A phenylalanine in a loop, set beside a stretch of β-strands bearing an isoleucine, a tyrosine and an aspartate, marks the site considered here on a FimD/PapC C-terminal domain-containing protein from Enterobacteriaceae. The binder is a helical minibinder of 71 residues. All structures and all effects on binding are computed, and none is measured experimentally.

Target sequence: MADFNTRVGRRVLMTLLYRGLPVPFGAEAKLKEGGSGIVGDDGQVYLTGVPEEGEISVAWSGAKQCTVHYHLAEQPEGASIIMQEEECH

Starting binder sequence: MNEFEEALENIKKMGPGSAKARNVALTIILQMIMEGYSREEVEEMMRKYRDVLTPEQMKKLEEKLDEFYNR

Computed backbone of the complex, before any changes:
């Protein structure tokens, strides 16, 4: 099987909520495909190479972790970065 | 111009005083750390966009840089 699609993905600014509250600054969000980002303020993380759908593992200090199951929305007209809010379970 | 500079240019469309623009700039600079940019390259970007970031966000970034590059 060809694996030339391993680098396909979008630029996404996700807002991550855990139990309705923003994931704290410094948490690491890891794509199943191996890319990762650091959560900033208000639960926001910038990720690149994001597939149209998939899973993100999120972990922070104190042994807390959760998983995001996402499907990327259509981009607004003219935007190059997808912005969406996701619940992390 | 790379994707990080392109993303930061999109922040200019949001206006420099919005909380959303500040959070976006913060997350883009944090992603540069994850992409393996040198400390000096990340610090240059922090200086270039310091007018967007709050003093608290600058302090958080400095602490993260120390954590990531010095330890």
């Amino acid at each position: 099987m060809a694996d030339f699609n391993t680098r396909v993905g979008r630029r996404v600014l996700m807002t991550l909520l855990y139990r309705g509250l923003p994931v704290p600054f410094g948490a690491e969000a890891k794509l199943k495909e191996g890319g990762s980002g650091i959560v900033g303020d208000d639960g926001q993380v910038y990720l690149t190479g994001v597939p149209e759908e998939g899973e993100i593992s999120v972990a922070w200090s104190g042994a807390k972790q959760c998983t995001v199951h996402y499907h990327l929305a259509e981009q607004p007209e003219g935007a190059s970065i997808i912005m969406q809010e996701e619940e992390c379970h | 111009m790379n994707e990080f500079e392109e993303a930061l240019e999109n922040i200019k469309k949001m206006g420099p005083g919005s909380a959303k623009a500040r959070n976006v700039a913060l997350t883009i600079i944090l992603q540069m750390i994850m992409e393996g940019y040198s400390r000096e390259e990340v610090e240059e970007m922090m200086r270039k966009y310091r007018d967007v970031l709050t003093p608290e966000q600058m302090k958080k970034l400095e602490e993260k840089l120390d954590e990531f590059y010095n330890r």

In the starting model, binder helix 2 lies across target F25 and the segment from S36 to Y46. Helix 4 meets target F25, I38 and D41, while helix 1 reaches target R11, Y46, S80 and M83. Each variant is made from, and compared with, the best design at that point, called the parent. Mutations always refer to the binder.

The pair Q57S and K60L is predicted to be deleterious. In the parent, both helix 4 residues engage target D41, Q57 by a hydrogen bond and K60 by a salt bridge. Serine only grazes the aspartate, and leucine retains packing against target F25 but offers no charge. Binder L26 and L30 also lose some packing. Depriving the carboxylate of its partners is a likely cause, although the two effects cannot be separated. The parent is retained.

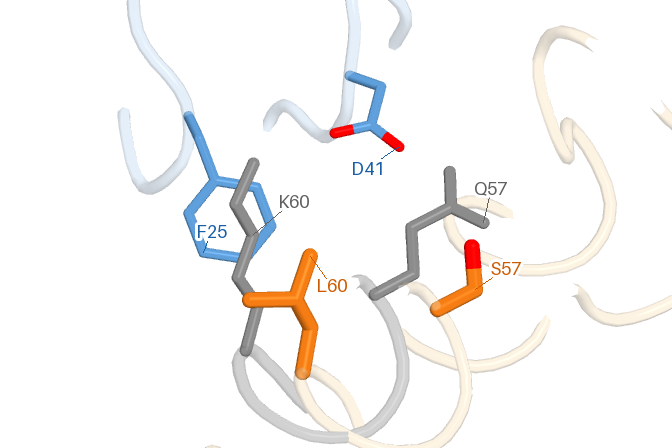
K60L and Q57S beside target F25 and D41, with old side chains in gray, new ones in orange and target residues in blue. Dashes in these pictures mark polar contacts in a single prediction; the description keeps to bonds found in a majority of the models.

M34D is predicted to be neutral and is not adopted. The helix 2 methionine rests on target S36, G37 and I38. Aspartate still contacts I38 and forms a hydrogen bond to S36, but it brings a negative charge close to target E28. The new bond may roughly offset the repulsion and the reduced packing.

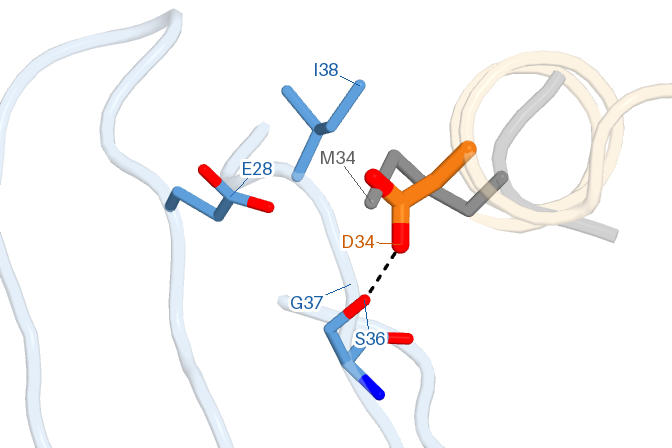
M34D with target E28, S36, G37 and I38.

With N10D and K20M, the modelled interface is about as favorable as before. Binder position 10 exchanges a hydrogen bond to target S80 for a salt bridge to target R11, and the methionine settles against target M83, which the lysine had scarcely reached. Elsewhere, binder N23 gains a hydrogen bond to target Q44, and binder M34 loses contact with target S36. These exchanges bring no net advantage, so the parent stands.

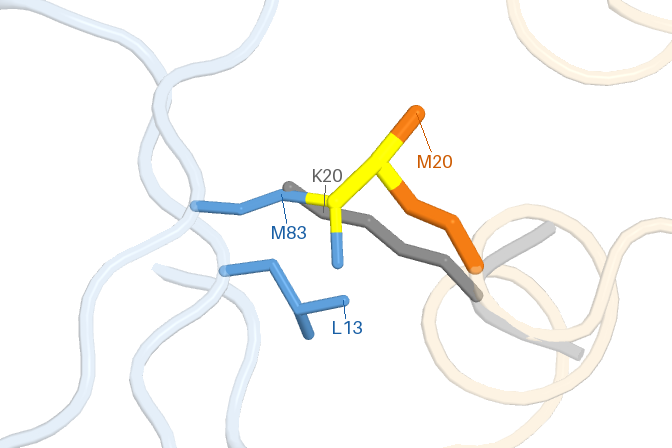
K20M near target L13 and M83, with the old binder superposed on the new pose.

Combining F4M, L30P, M34V and K64R makes the modelled interface deteriorate sharply, and the variant is discarded. In the parent, F4 contacts target Y46, while L30, M34 and K64 converge on target I38. The variant cannot be placed reliably, so its contacts are unknown. Proline lacks the amide hydrogen needed within a helix and could distort helix 2, but its effect is not isolated here.

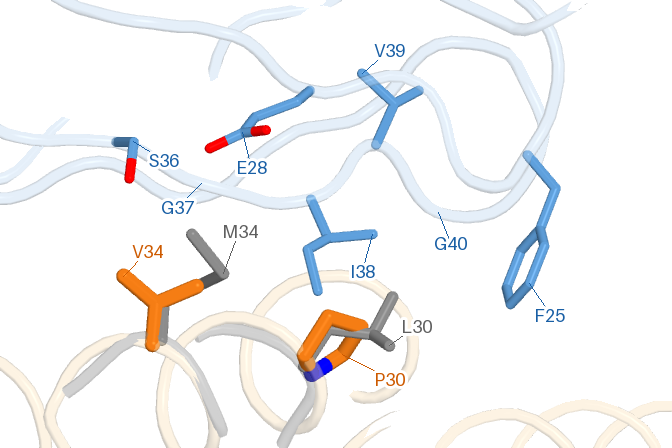
M34V and L30P superposed on the parent's pose, with target F25, E28 and S36 through G40.

The charge reversal E6R is predicted to be neutral. The helix 1 glutamate forms a salt bridge with target R11, whereas arginine makes no persistent contact with the target. That ion pair therefore appears to contribute little, as is common where water competes for both charges. The parent keeps E6.

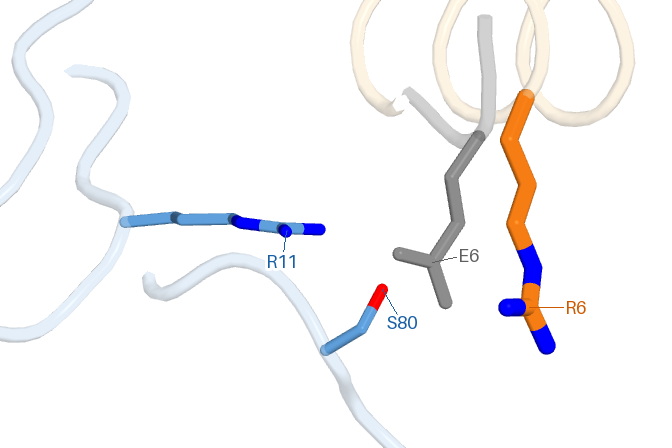
E6R with target R11 and S80.

T27L is predicted to be strongly beneficial. Both side chains lie against target Q44 and V45 from the middle of helix 2, but the surrounding contacts shift. Binder N23 gains a hydrogen bond to target Q44, binder I33 reaches target I38, and binder K64 reaches target F25. Meanwhile, binder F4 and I28 leave target Y46, and binder V24 leaves target L13. Leucine offers more nonpolar surface than threonine and is better suited to a helix, so it may seat helix 2 more favorably on the strands. This variant becomes the parent.

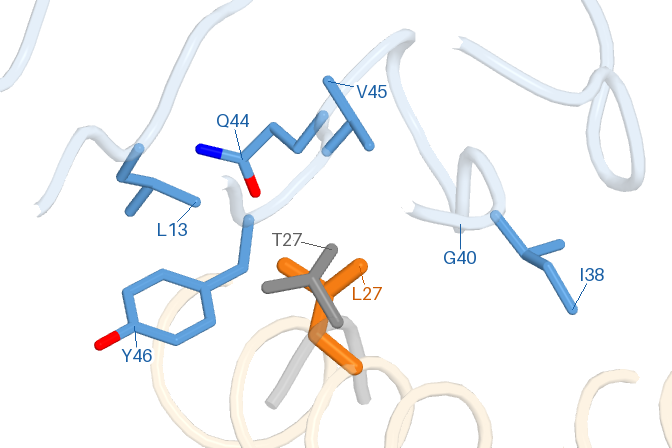
T27L among target L13, I38, G40, Q44, V45 and Y46.

With L26Q, the modelled interface deteriorates. The leucine covers target F25, G40 and D41. Glutamine keeps the F25 contact and hydrogen bonds to both the backbone and the side chain of D41. Those bonds apparently do not repay the loss of nonpolar packing and the cost of removing water from an amide. Leucine is retained.

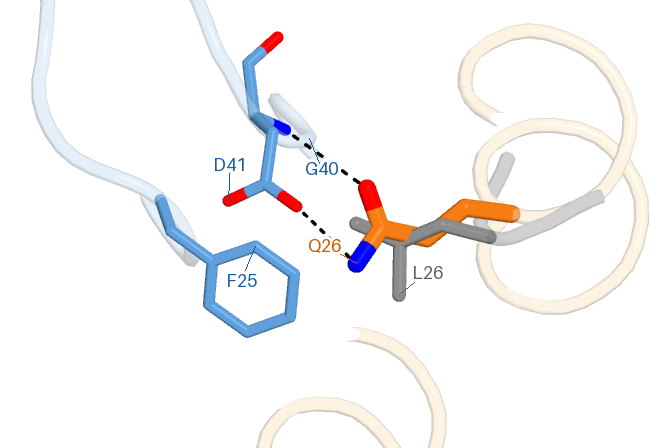
L26Q beside target F25, G40 and D41.

K64Q is predicted to be deleterious and is set aside. In the current parent, the lysine lies along target F25, G26 and I38, donates a hydrogen bond to the G26 backbone and pairs with target E28. Glutamine preserves only the contact with I38. The shorter, uncharged side chain seems to replace neither the lysine's broad packing nor its polar interactions.

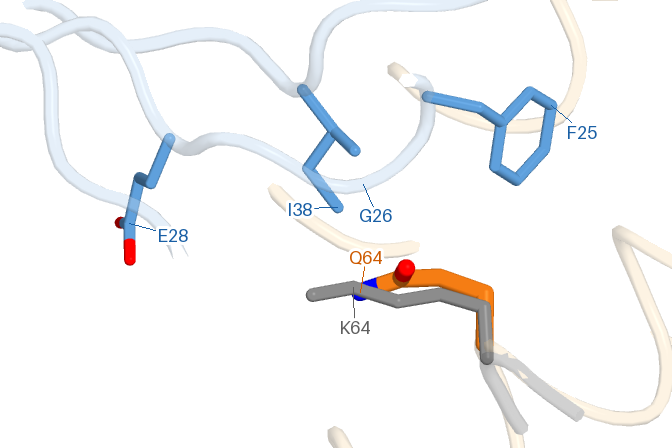
K64Q with target F25, G26, E28 and I38.

The variant carrying L26Q, L30Y, M34I and Q57E is predicted to be strongly deleterious. The original residues span the target from S36 to D41 and also cover target F25, and after their replacement no dependable binding orientation emerges. L26Q is already unfavorable alone. In addition, tyrosine may fit poorly at binder position 30, and glutamate may repel target D41, although neither idea is tested separately. The parent is unchanged.

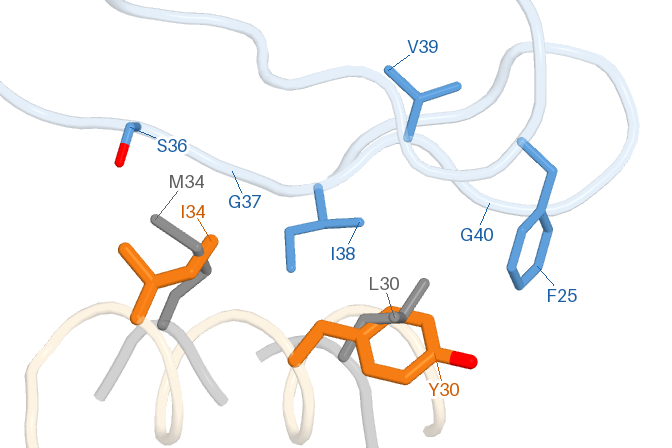
M34I and L30Y with target F25 and S36 through G40.

When A7L and K64F are introduced together, the modelled interface deteriorates. Leucine reaches target Y46 from a helix 1 position that had no stable contact. Phenylalanine stays against target F25 and I38 but gives up the lysine's interactions with target G26 and E28. Binder I33 also loses target I38, and binder M34 loses target S36. Either mutation could be responsible, and the pair is not adopted.

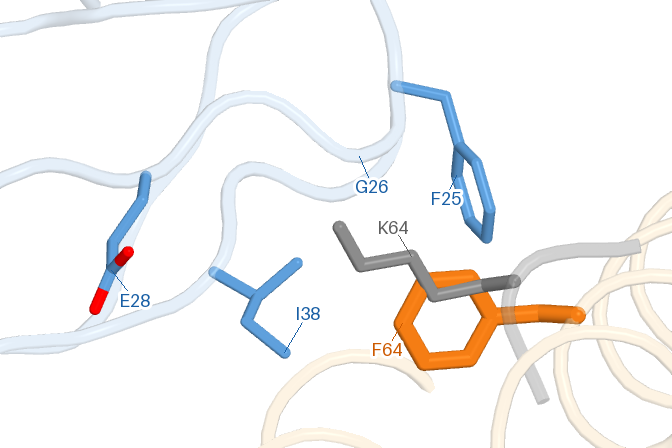
K64F beside target F25, G26, E28 and I38.

L30F is predicted to be strongly deleterious, so leucine stays. The ring contacts the same target residues as the leucine, F25 and I38, but neighboring contacts disappear: binder L26 with target D41, binder I33 with target I38, and binder M34 with target G37. This pattern suggests that the larger side chain props helix 2 away from the strands.

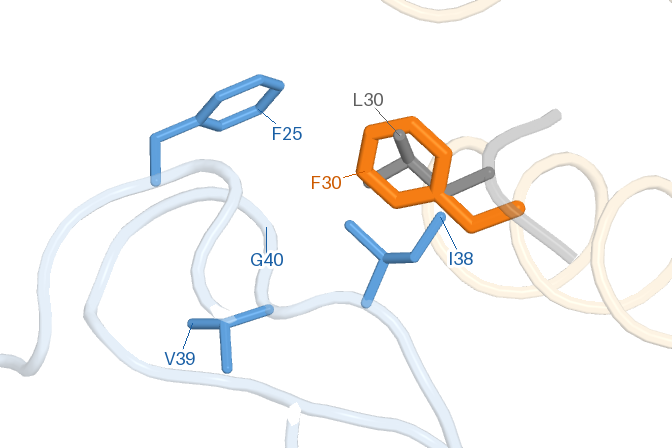
L30F with target F25, I38, V39 and G40.

With P16A, A19R, M34D and K64F, the modelled interface improves, and all are carried forward. Arginine forms a salt bridge with target D42, where alanine had no lasting contact, while loop position 16 remains off the interface. Aspartate gives up target G37 but hydrogen bonds to target S36 and still touches I38, despite the nearby charge of target E28. Phenylalanine covers target F25, G26 and I38 without the lysine's polar bonds. The new salt bridge is a plausible source of the gain, since M34D was neutral in an earlier parent and K64F belonged to a deleterious pair, but no variant isolates it.

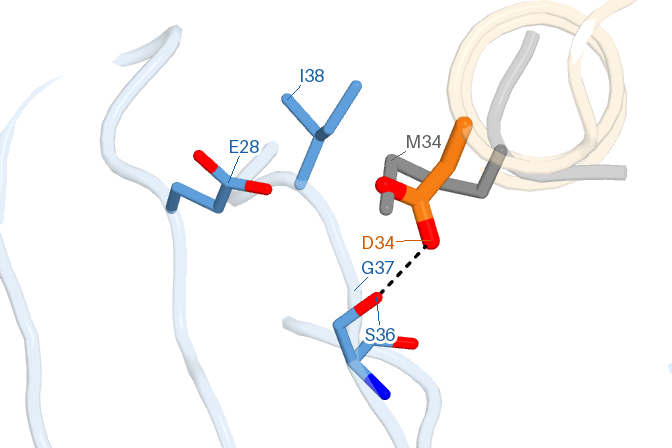
M34D beside target E28, S36, G37 and I38.

D34E together with F64Y is predicted to be deleterious. Glutamate keeps the hydrogen bond to target S36 and the contact with I38, remains near target E28, and shifts some packing from S36 to G37. Tyrosine covers target F25, G26 and I38 just as phenylalanine does. Such similar contacts do not explain the decline. The parent keeps D34 and F64.

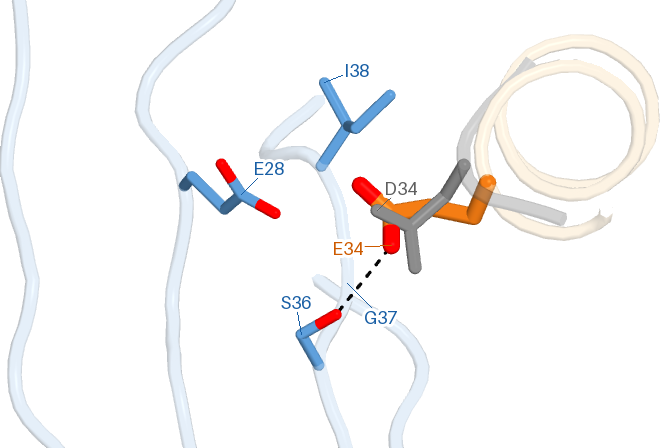
D34E with target E28, S36, G37 and I38.

The predicted effect of L26V with Q57R is neutral. Valine still touches target F25 but no longer reaches G40 or D41, whereas arginine lies against target D41 and replaces the glutamine's hydrogen bond with a salt bridge. Binder F64 also loses contact with target F25. Better charge pairing may balance the lost packing, or both changes may matter little. Neither is adopted.

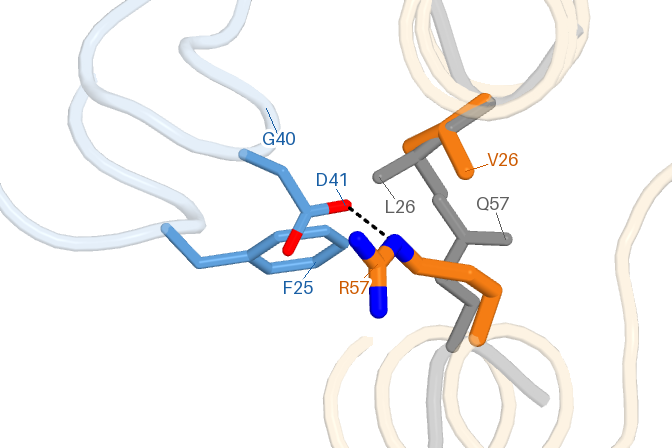
L26V and Q57R near target F25, G40 and D41.

On introducing L27V, L30Q, E35I and K60Q, the modelled interface deteriorates severely. In the parent, L27 rests on target Q44, V45 and Y46, L30 on target F25 and I38, and K60 links target F25 and D41, while binder E35 has no regular partner. The variant's placement is too uncertain for contacts to be assigned. Reduced nonpolar packing and the removal of a salt bridge could both contribute. The parent is retained.

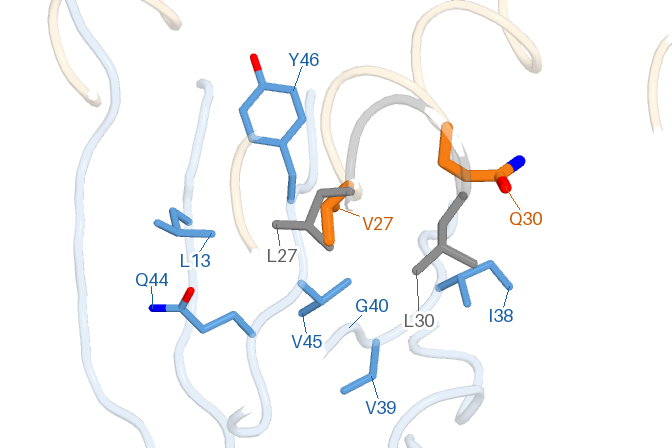
L27V and L30Q with target L13, I38 through G40 and Q44 through Y46.

K20R, Q31M, I33Q and F64N are jointly predicted to be strongly deleterious and are discarded. Arginine, at a previously unengaged position, only brushes target M83, and methionine contacts target Y46 as glutamine did. The clearer changes surround target I38: binder Q33 hardly reaches it, and binder N64 loses both it and target G26, keeping only F25. Replacing nonpolar cover with amides probably contributes, though the individual effects are unresolved.

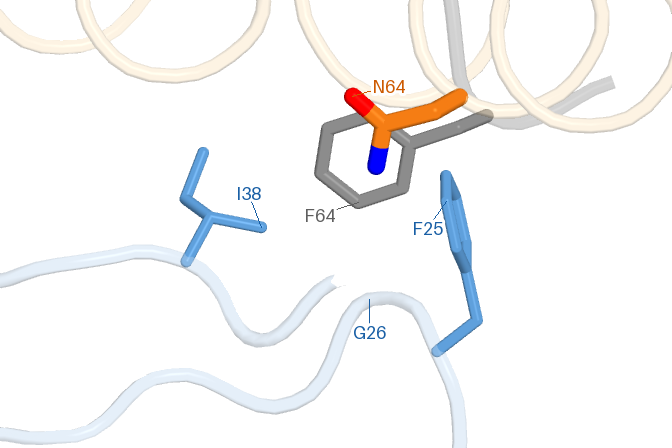
F64N beside target F25, G26 and I38.

With N23L and E35W, the modelled interface deteriorates greatly. The asparagine hydrogen bonds to target D42 and Q44, whereas leucine can only rest against target D41 and Q44. Binder position 35 makes no consistent target contact in either form. The lost hydrogen bonds are thus the more evident explanation, although an indirect effect of tryptophan is not excluded. The parent stands.

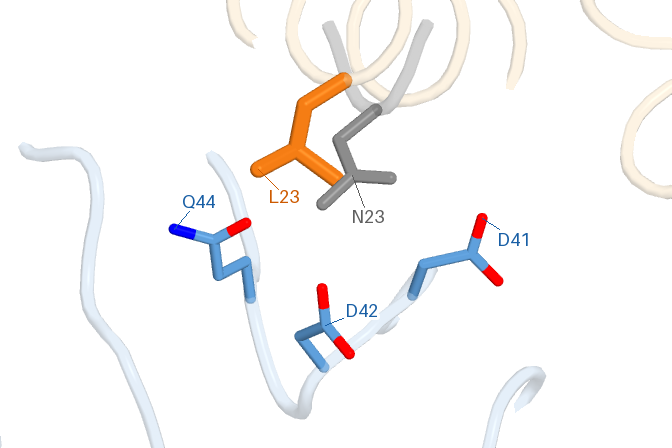
N23L with target D41, D42 and Q44.

The pair E63R and F68Y is predicted to be beneficial and is adopted. Neither helix 4 position has a stable contact with the target before or after mutation, so direct contacts do not account for the gain. A more positive binder might suit this acidic site, or the helix might be better supported, but both ideas are conjecture.

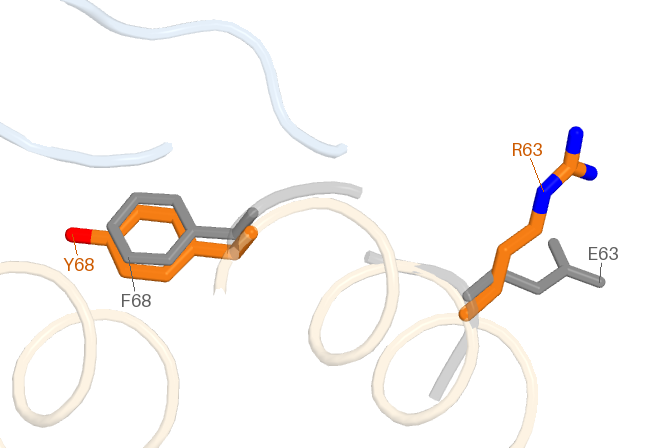
E63R and F68Y, with no target residue near enough to be drawn.

The best design overall carries P16A, A19R, T27L, M34D, E63R, K64F and F68Y. Its interface is modelled with confidence and is predicted to be much better than that of the starting binder.

Final binder sequence: MNEFEEALENIKKMGAGSRKARNVALLIILQMIDEGYSREEVEEMMRKYRDVLTPEQMKKLERFLDEYYNR

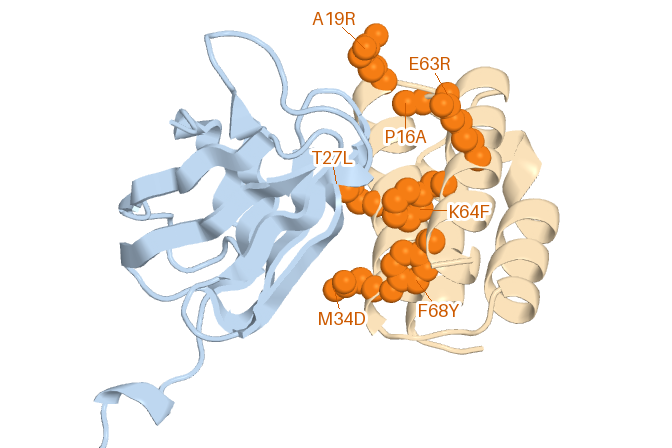
The whole final complex, with the target in pale blue, the binder in pale orange and side chains that differ from the start as orange spheres.

Taken together, the predictions favor a nonpolar helical face laid over target F25, I38 and the adjoining strands. Binder positions 26, 27 and 30 form its center, and leucine suits each: L26 against target F25, G40 and D41, L27 against target Q44 and V45, and L30 against target F25 and I38. Binder I33 and F64 extend the cover over target I38, and binder Q31 rests on target Y46. Position 64 appears to need a side chain that spans target F25, G26 and I38, as lysine or phenylalanine can, although the variant containing tyrosine shows that this coverage does not guarantee a favorable result.

Around that center, the favored designs meet the target's aspartates with cations and hydrogen bond donors. Binder R19 and N23 engage target D42, with N23 also bonding to target Q44, and binder Q57 and K60 engage target D41. Support for these roles comes from combined mutations and is correspondingly less direct. Binder position 34 accepts methionine or aspartate beside target S36, and the polar helix 1 contacts at positions 6 and 10 appear to matter little. The predictions disfavor an aromatic ring at binder position 30, glutamine at 26 or 64, and threonine in place of leucine at 27. They also disfavor combinations that put proline or polar residues into the nonpolar face, or that strip target D41 and D42 of their polar partners.